Tuning a nanobody against a LuxR-type domain

The starting design was a 117-residue nanobody (VHH), set side-on against an HTH luxR-type domain-containing protein from Alcaligenaceae so that its framework and all three CDR loops made contact. The structures and outcomes described here came from computation and were never tested at the bench.

Target: MPEQTSLELIRKTSNSPLTSRQTQCLYWASIGKTSREMGQILTISESTANYHVREACTKLGVHSRQAGIVKAMSAGYLPHYNSKITD

Starting design: QVQLQESGGGLVQAGGSLRLSCKASGITLSRYLTTWYRQAPGKERELVALINRKGNAYTVDSVKGRFTISRDNVQNTVYLEMNNLKPEDTAVYYCNANSDELGVEYWGQGTQVTVSS

Predicted complex (target, then binder):
Amino acid sequence: MPEQTSLELIRKTSNSPLTSRQTQCLYWASIGKTSREMGQILTISESTANYHVREACTKLGVHSRQAGIVKAMSAGYLPHYNSKITD
Amino acid sequence: QVQLQESGGGLVQAGGSLRLSCKASGITLSRYLTTWYRQAPGKERELVALINRKGNAYTVDSVKGRFTISRDNVQNTVYLEMNNLKPEDTAVYYCNANSDELGVEYWGQGTQVTVSS
């Protein structure tokens, strides 16, 4: 199989409307990182991190960071979607 | 032409170790956020670890203490050292290089890791 075709198929079959950066910003926010901390992790400005979160929330049809995190988690867009529920 | 080439995948027993490599050509990885993702069959691709332009490393909770990401700037290569592997780590692992400032993102072709019990 052409390797390039496989990568394109994987990207095209994703159900997530979020970009990679929007997904990463929501992930780090979901484990308690501030926008300043996200900027340090991703080596982007705090305002760029805020922008990615805001755009992600718009795509998800919600109006707050917390609602964006919850919706992305419940839809399976974040890395912790498959975590077991702990006791 | 920019290329990211992953290597080091394979079949290992649970509890074993592997070291993945992502060698870049056409870009200098220290100028990019470099991320390892993985994708198991039937699941969305998920973040595993990243190393930023300053050389600071971060891992997700599910692999913390078991996986270590590092970068060798001389060889222009990012590594993922995976220890105490578990069957749930079975996936295709992808290297990603991203720059918000340049508006570019590059992906490798992936390397298969299979962990048998």

Residues are numbered sequentially along each chain, not by an antibody scheme. The binder's CDR2 lay across target Trp28 and the stretch from Gln40 to Thr43, while CDR3 reached target Arg21, Ile44 and His52. In the framework, binder Tyr37 hydrogen-bonded to target Gln24, and binder Glu44 to target Ser14 and Asn15. Each variant was made from, and compared with, the best design so far, called the working design.

Variant p.Leu33Ile + p.Thr35His + p.Asn98Asp, scored against the target, gave a large loss in predicted affinity. Binder Leu33 had packed on target Leu42, Thr35 had grazed target Gln24, and Asn98 had hydrogen-bonded to target Arg21. The variant had no reliable placement, and no single mutation could be blamed.

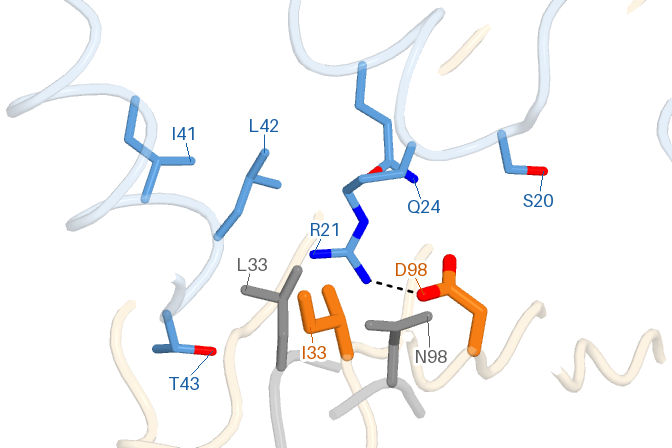
Binder p.Leu33Ile and p.Asn98Asp near target Arg21, Gln24 and Leu42, with old side chains gray, new ones orange and target residues blue. Dashes in these pictures mark polar contacts in a single prediction; the description keeps to bonds found in a majority of the models.

The p.Asn52Leu variant showed much poorer predicted binding. In CDR2, Asn52 had hydrogen-bonded to the backbone of target Gln40 and Ile41 and rested against Thr43. Leucine is similar in size but cannot make those bonds, which probably explains why no dependable complex emerged.

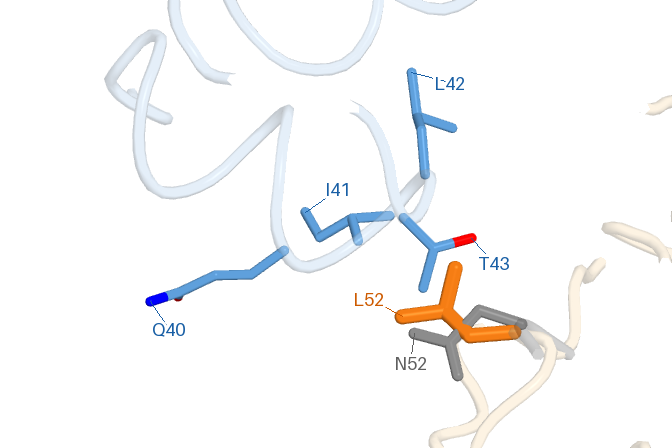
Binder p.Asn52Leu, overlaid on the earlier pose, beside target Gln40 to Thr43.

For p.Thr35Leu, the takeaway was that modelled binding deteriorated. Both side chains at this CDR1 position only brushed target Gln24, but binder Glu44 lost its hydrogen bonds to target Ser14 and Asn15. The bulkier, nonpolar leucine may have nudged the binder out of position.

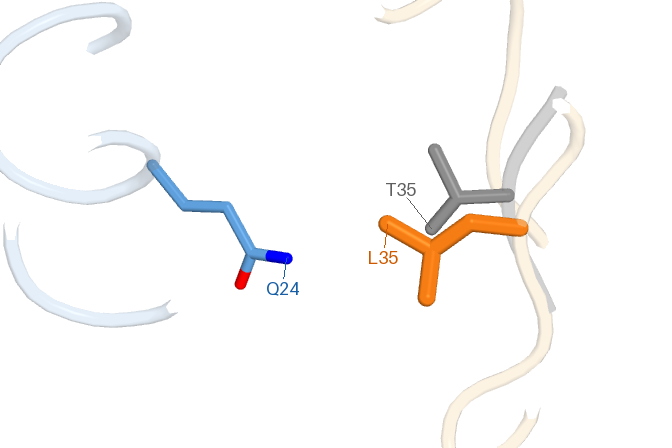
Binder p.Thr35Leu beside target Gln24.

The binder was next altered by p.Leu33Tyr, and its predicted grip was greatly loosened. Leucine's packing on target Leu42 gave way to an uncertain pose, suggesting too little room here for an aromatic ring.

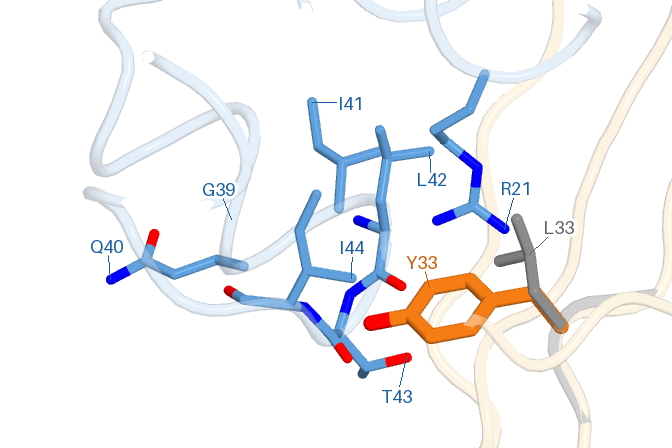
Binder p.Leu33Tyr, overlaid on the earlier pose, near target Arg21 and Leu42.

Variant p.Leu33Tyr + p.Asn52Asp + p.Arg53Lys brought a steep loss in computed affinity. Besides repeating the tyrosine, it removed the Asn52 amide that bonded to the target backbone and the Arg53 side chain beside target Thr43. It could not be placed with confidence, but neither could the tyrosine variant alone, so the CDR2 mutations could not be judged.

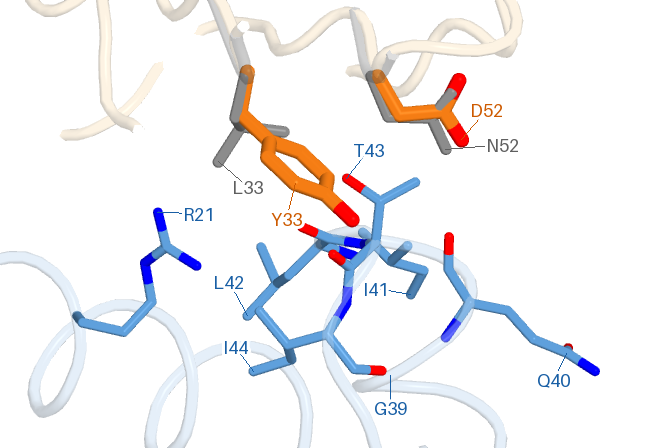
Binder p.Leu33Tyr and p.Asn52Asp, overlaid on the earlier pose, near target Gln40 to Thr43.

The p.Asp100Glu variant showed better predicted binding. In CDR3, Asp100 had formed a salt bridge with target Arg21 and a hydrogen bond to His52, while packing on Arg21 and Ile44. Glutamate kept both polar links and packed on Ile44 and Thr48, so its extra methylene seemed to provide useful reach. This became the working design.

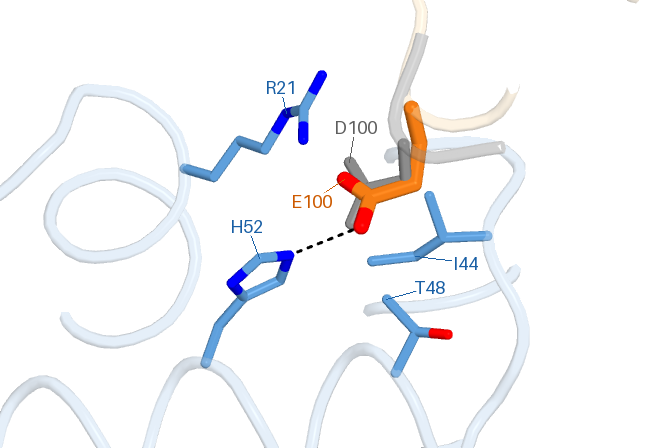
Binder p.Asp100Glu among target Arg21, Ile44, Thr48 and His52.

With p.Glu100Thr, modelled binding deteriorated sharply, and the pose became unreliable. Short, neutral threonine could not form the salt bridge to target Arg21 and was unlikely to reach His52 as either acid had.

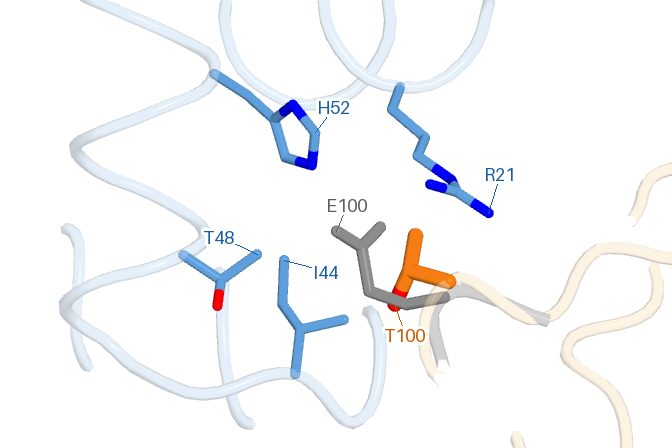
Binder p.Glu100Thr, overlaid on the earlier pose, among target Arg21, Ile44, Thr48 and His52.

Altering the binder by p.Thr59Tyr + p.Asn98Gly + p.Tyr106Ala loosened its predicted grip. Tyr59 only skimmed target Tyr27 and Trp28, and position 106 had no lasting contact before or after. Glycine gave up Asn98's hydrogen bond to target Arg21, a plausible cause, though one not tested alone.

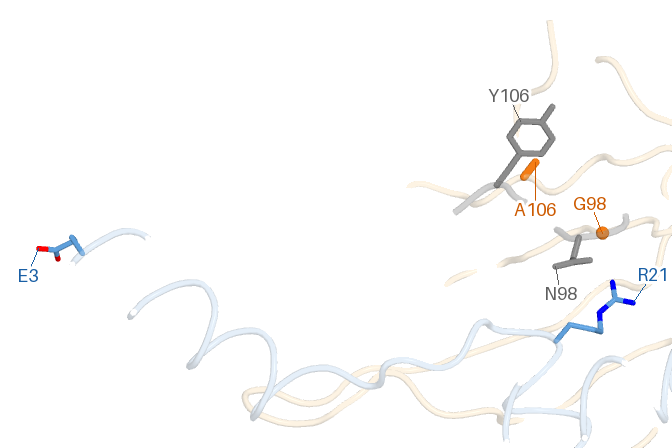
Binder p.Asn98Gly and p.Tyr106Ala, with target Glu3 and Arg21.

Variant p.Leu33Glu produced a large loss in predicted affinity and no settled pose. Replacing the leucine that lay against target Leu42 may have partly buried a charge, at a high cost in lost hydration.

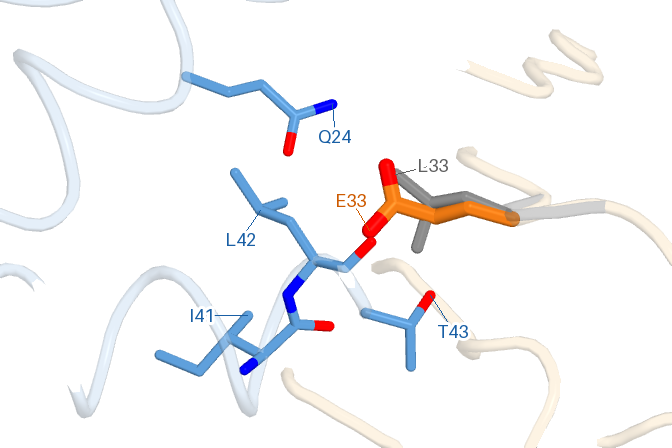
Binder p.Leu33Glu, overlaid on the earlier pose, near target Gln24, Ile41 and Leu42.

The p.Asn98Asp variant showed better modelled binding. The hydrogen bond from this CDR3 position to target Arg21 became a salt bridge with added packing, giving that arginine a second acidic partner alongside binder Glu100. The mutation was carried forward. It had also been part of the first variant, which shows how a combination can hide a useful mutation.

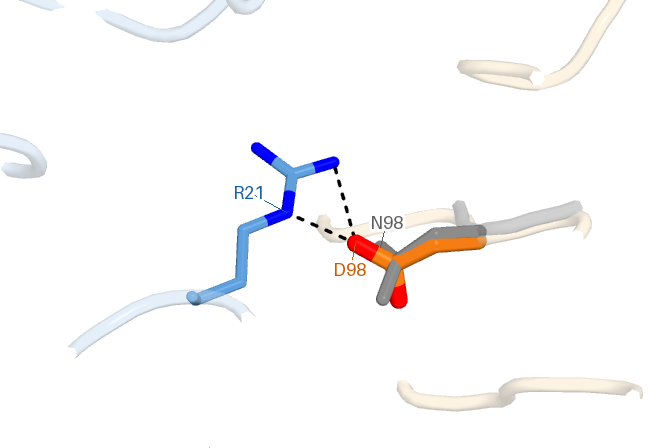
Binder p.Asn98Asp beside target Arg21.

The takeaway for p.Leu33Gln + p.Thr35Asn + p.Tyr58Asn was that predicted binding improved. Gln33 traded packing on target Leu42 for hydrogen bonds to Arg21 and Gln24, plausibly because a flexible, uncharged amide can both donate and accept them. Asn35 kept a hydrogen bond to target Gln24 that Thr35 had by then acquired, and Asn58 packed on target Trp28 and Ile41 as tyrosine had.

Elsewhere, binder Leu47 shifted from target Tyr27 and Trp28 to Gln24, binder Asp61 gained contact with target Asn82, and binder Arg53 stopped packing on target Thr43. The credit could not be divided, and all three mutations entered the working design.

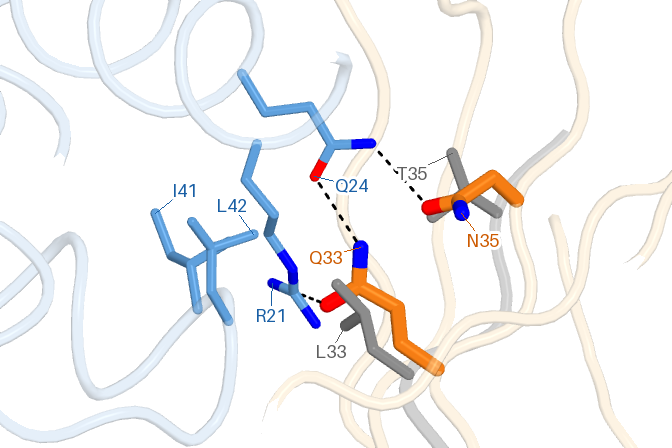
Binder p.Leu33Gln and p.Thr35Asn near target Arg21, Gln24, Ile41 and Leu42.

When the binder was altered by p.Asn52Ser, its computed grip loosened drastically, leaving no trustworthy pose. Serine is polar, but probably too short to replace asparagine's bonds to the backbone of target Gln40 and Ile41. Together with the leucine result, this suggested a need for the amide itself.

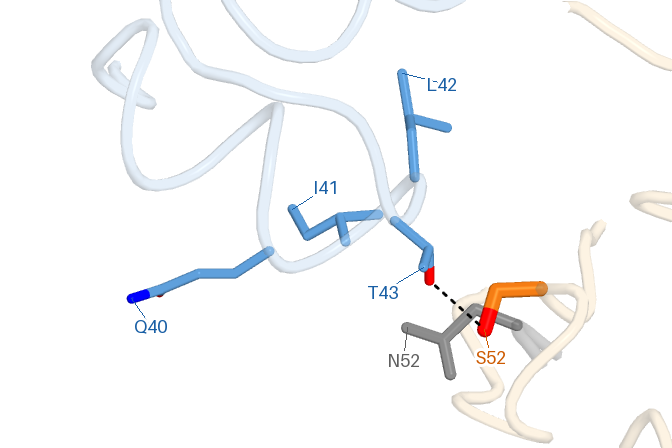
Binder p.Asn52Ser beside target Gln40 to Thr43.

Variant p.Lys54Ser + p.Asn58Gln + p.Asp98Ser gave a large loss in modelled affinity. Ser54 dropped the lysine's packing on target Thr43, Ser98 forfeited the salt bridge to Arg21, and Gln58 still lay against Trp28 and Ile41. Binder Glu100 also stopped packing on target His52, while Asp61 picked up target Tyr81. The missing salt bridge was a likely contributor, though it was not isolated.

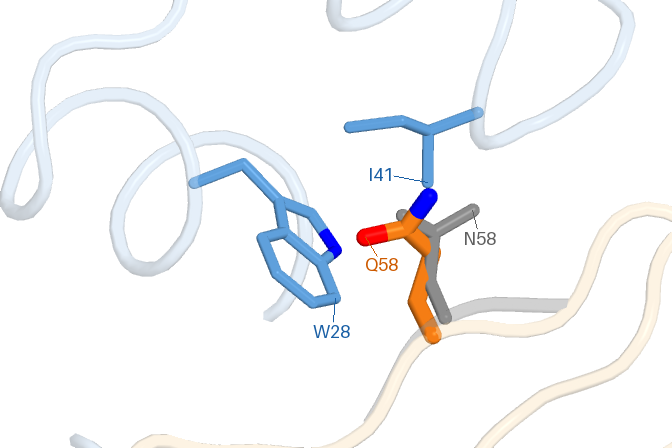
Binder p.Asn58Gln beside target Trp28 and Ile41.

The p.Arg53Ser + p.Glu100Gln + p.Glu105Ile variant showed far poorer predicted binding and could not be reliably positioned. Arg53 had hydrogen-bonded to target Thr43 and Glu100 had paired with Arg21, whereas Glu105 by now hardly met Ser20. Losing either of the first two could have mattered.

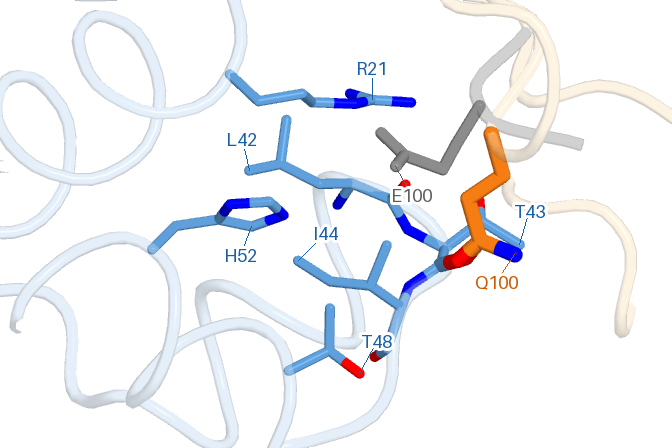
Binder p.Glu100Gln among target Arg21, Ile44, Thr48 and His52.

For p.Leu50Phe, computed binding deteriorated severely, with no clear pose remaining. Leu50 in CDR2 had nestled against target Trp28 and Ile41. Phenylalanine is also hydrophobic, so the problem was probably its larger, rigid ring.

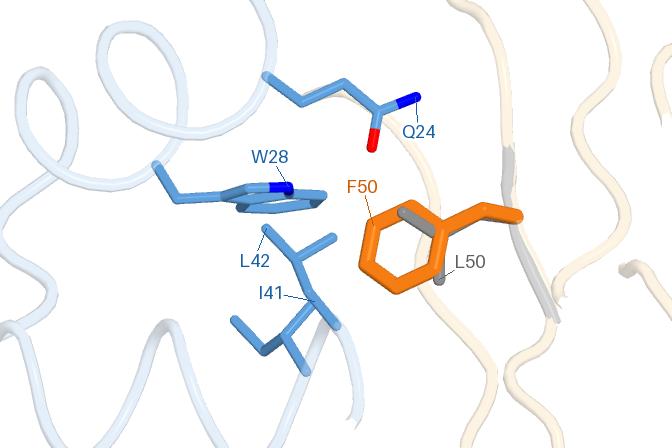
Binder p.Leu50Phe, overlaid on the earlier pose, near target Gln24, Trp28, Ile41 and Leu42.

Altering the binder by p.Asn58Val greatly loosened its predicted grip and left its placement in doubt. Tyrosine, asparagine and glutamine had all packed on target Trp28 and Ile41 from here. Valine's branching near the backbone or its lack of a polar end may have been at fault, but the contacts did not settle this.

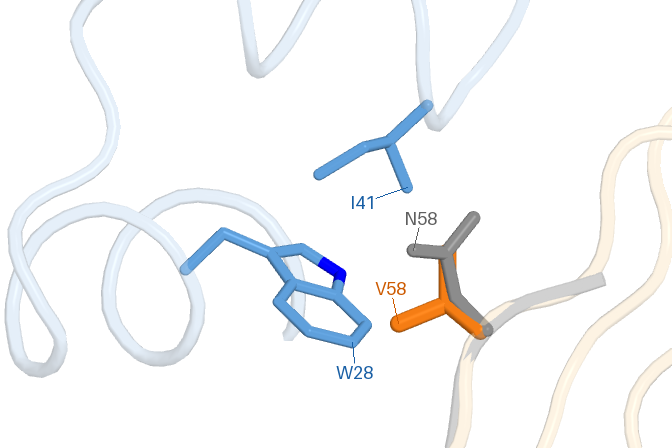
Binder p.Asn58Val, overlaid on the earlier pose, beside target Trp28 and Ile41.

Variant p.Thr59Ser gave essentially no change in predicted affinity. Both residues only grazed target Trp28, so the methyl group apparently mattered little, although binder Glu100 lost its packing on target His52. The working design kept threonine.

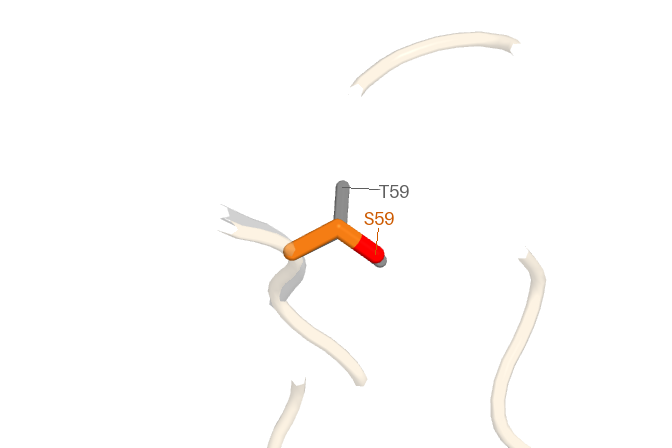
Binder p.Thr59Ser, with no target residue near enough to be drawn.

The best design overall carried p.Leu33Gln + p.Thr35Asn + p.Tyr58Asn + p.Asn98Asp + p.Asp100Glu. It had a confidently modelled interface and was predicted to bind far better than the starting design.

Final design: QVQLQESGGGLVQAGGSLRLSCKASGITLSRYQTNWYRQAPGKERELVALINRKGNANTVDSVKGRFTISRDNVQNTVYLEMNNLKPEDTAVYYCNADSEELGVEYWGQGTQVTVSS

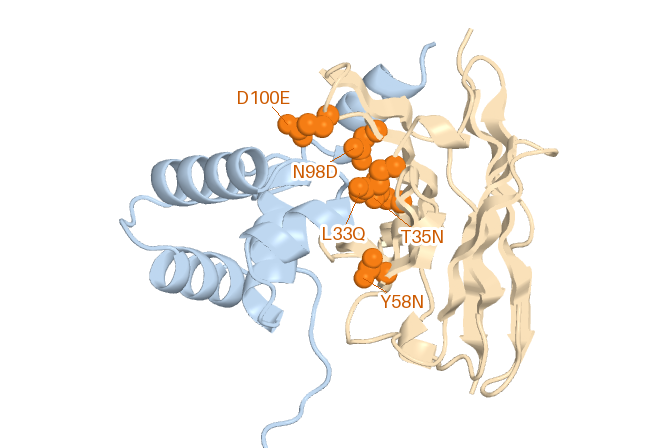
The final complex, with the target pale blue, the binder pale orange and the side chains that differ from the start as orange spheres.

The predictions favored two acids around target Arg21: aspartate at binder position 98 and glutamate at 100, which also reached target Thr48 and His52. In CDR1 they favored neutral amides, Gln33 and Asn35, joining Tyr37 around target Gln24, although these arrived only together with Asn58. In CDR2 they favored Leu50 and Asn58 against target Trp28 and Ile41, Asn52 on the backbone of target Gln40 and Ile41, and Arg53 and Lys54 at target Thr43, the last two never varied alone. Framework residues Glu44, Glu46 and Val60 to Ser62 supplied further contacts, mostly to target loops, but went untested.

The predictions disfavored aromatic rings at binder positions 33 and 50, glutamate at 33, leucine at 35, valine at 58, and replacing Asn52 or neutralizing either CDR3 acid. Overall, they favored closely sized side chains with well-matched polar groups over added hydrophobic bulk.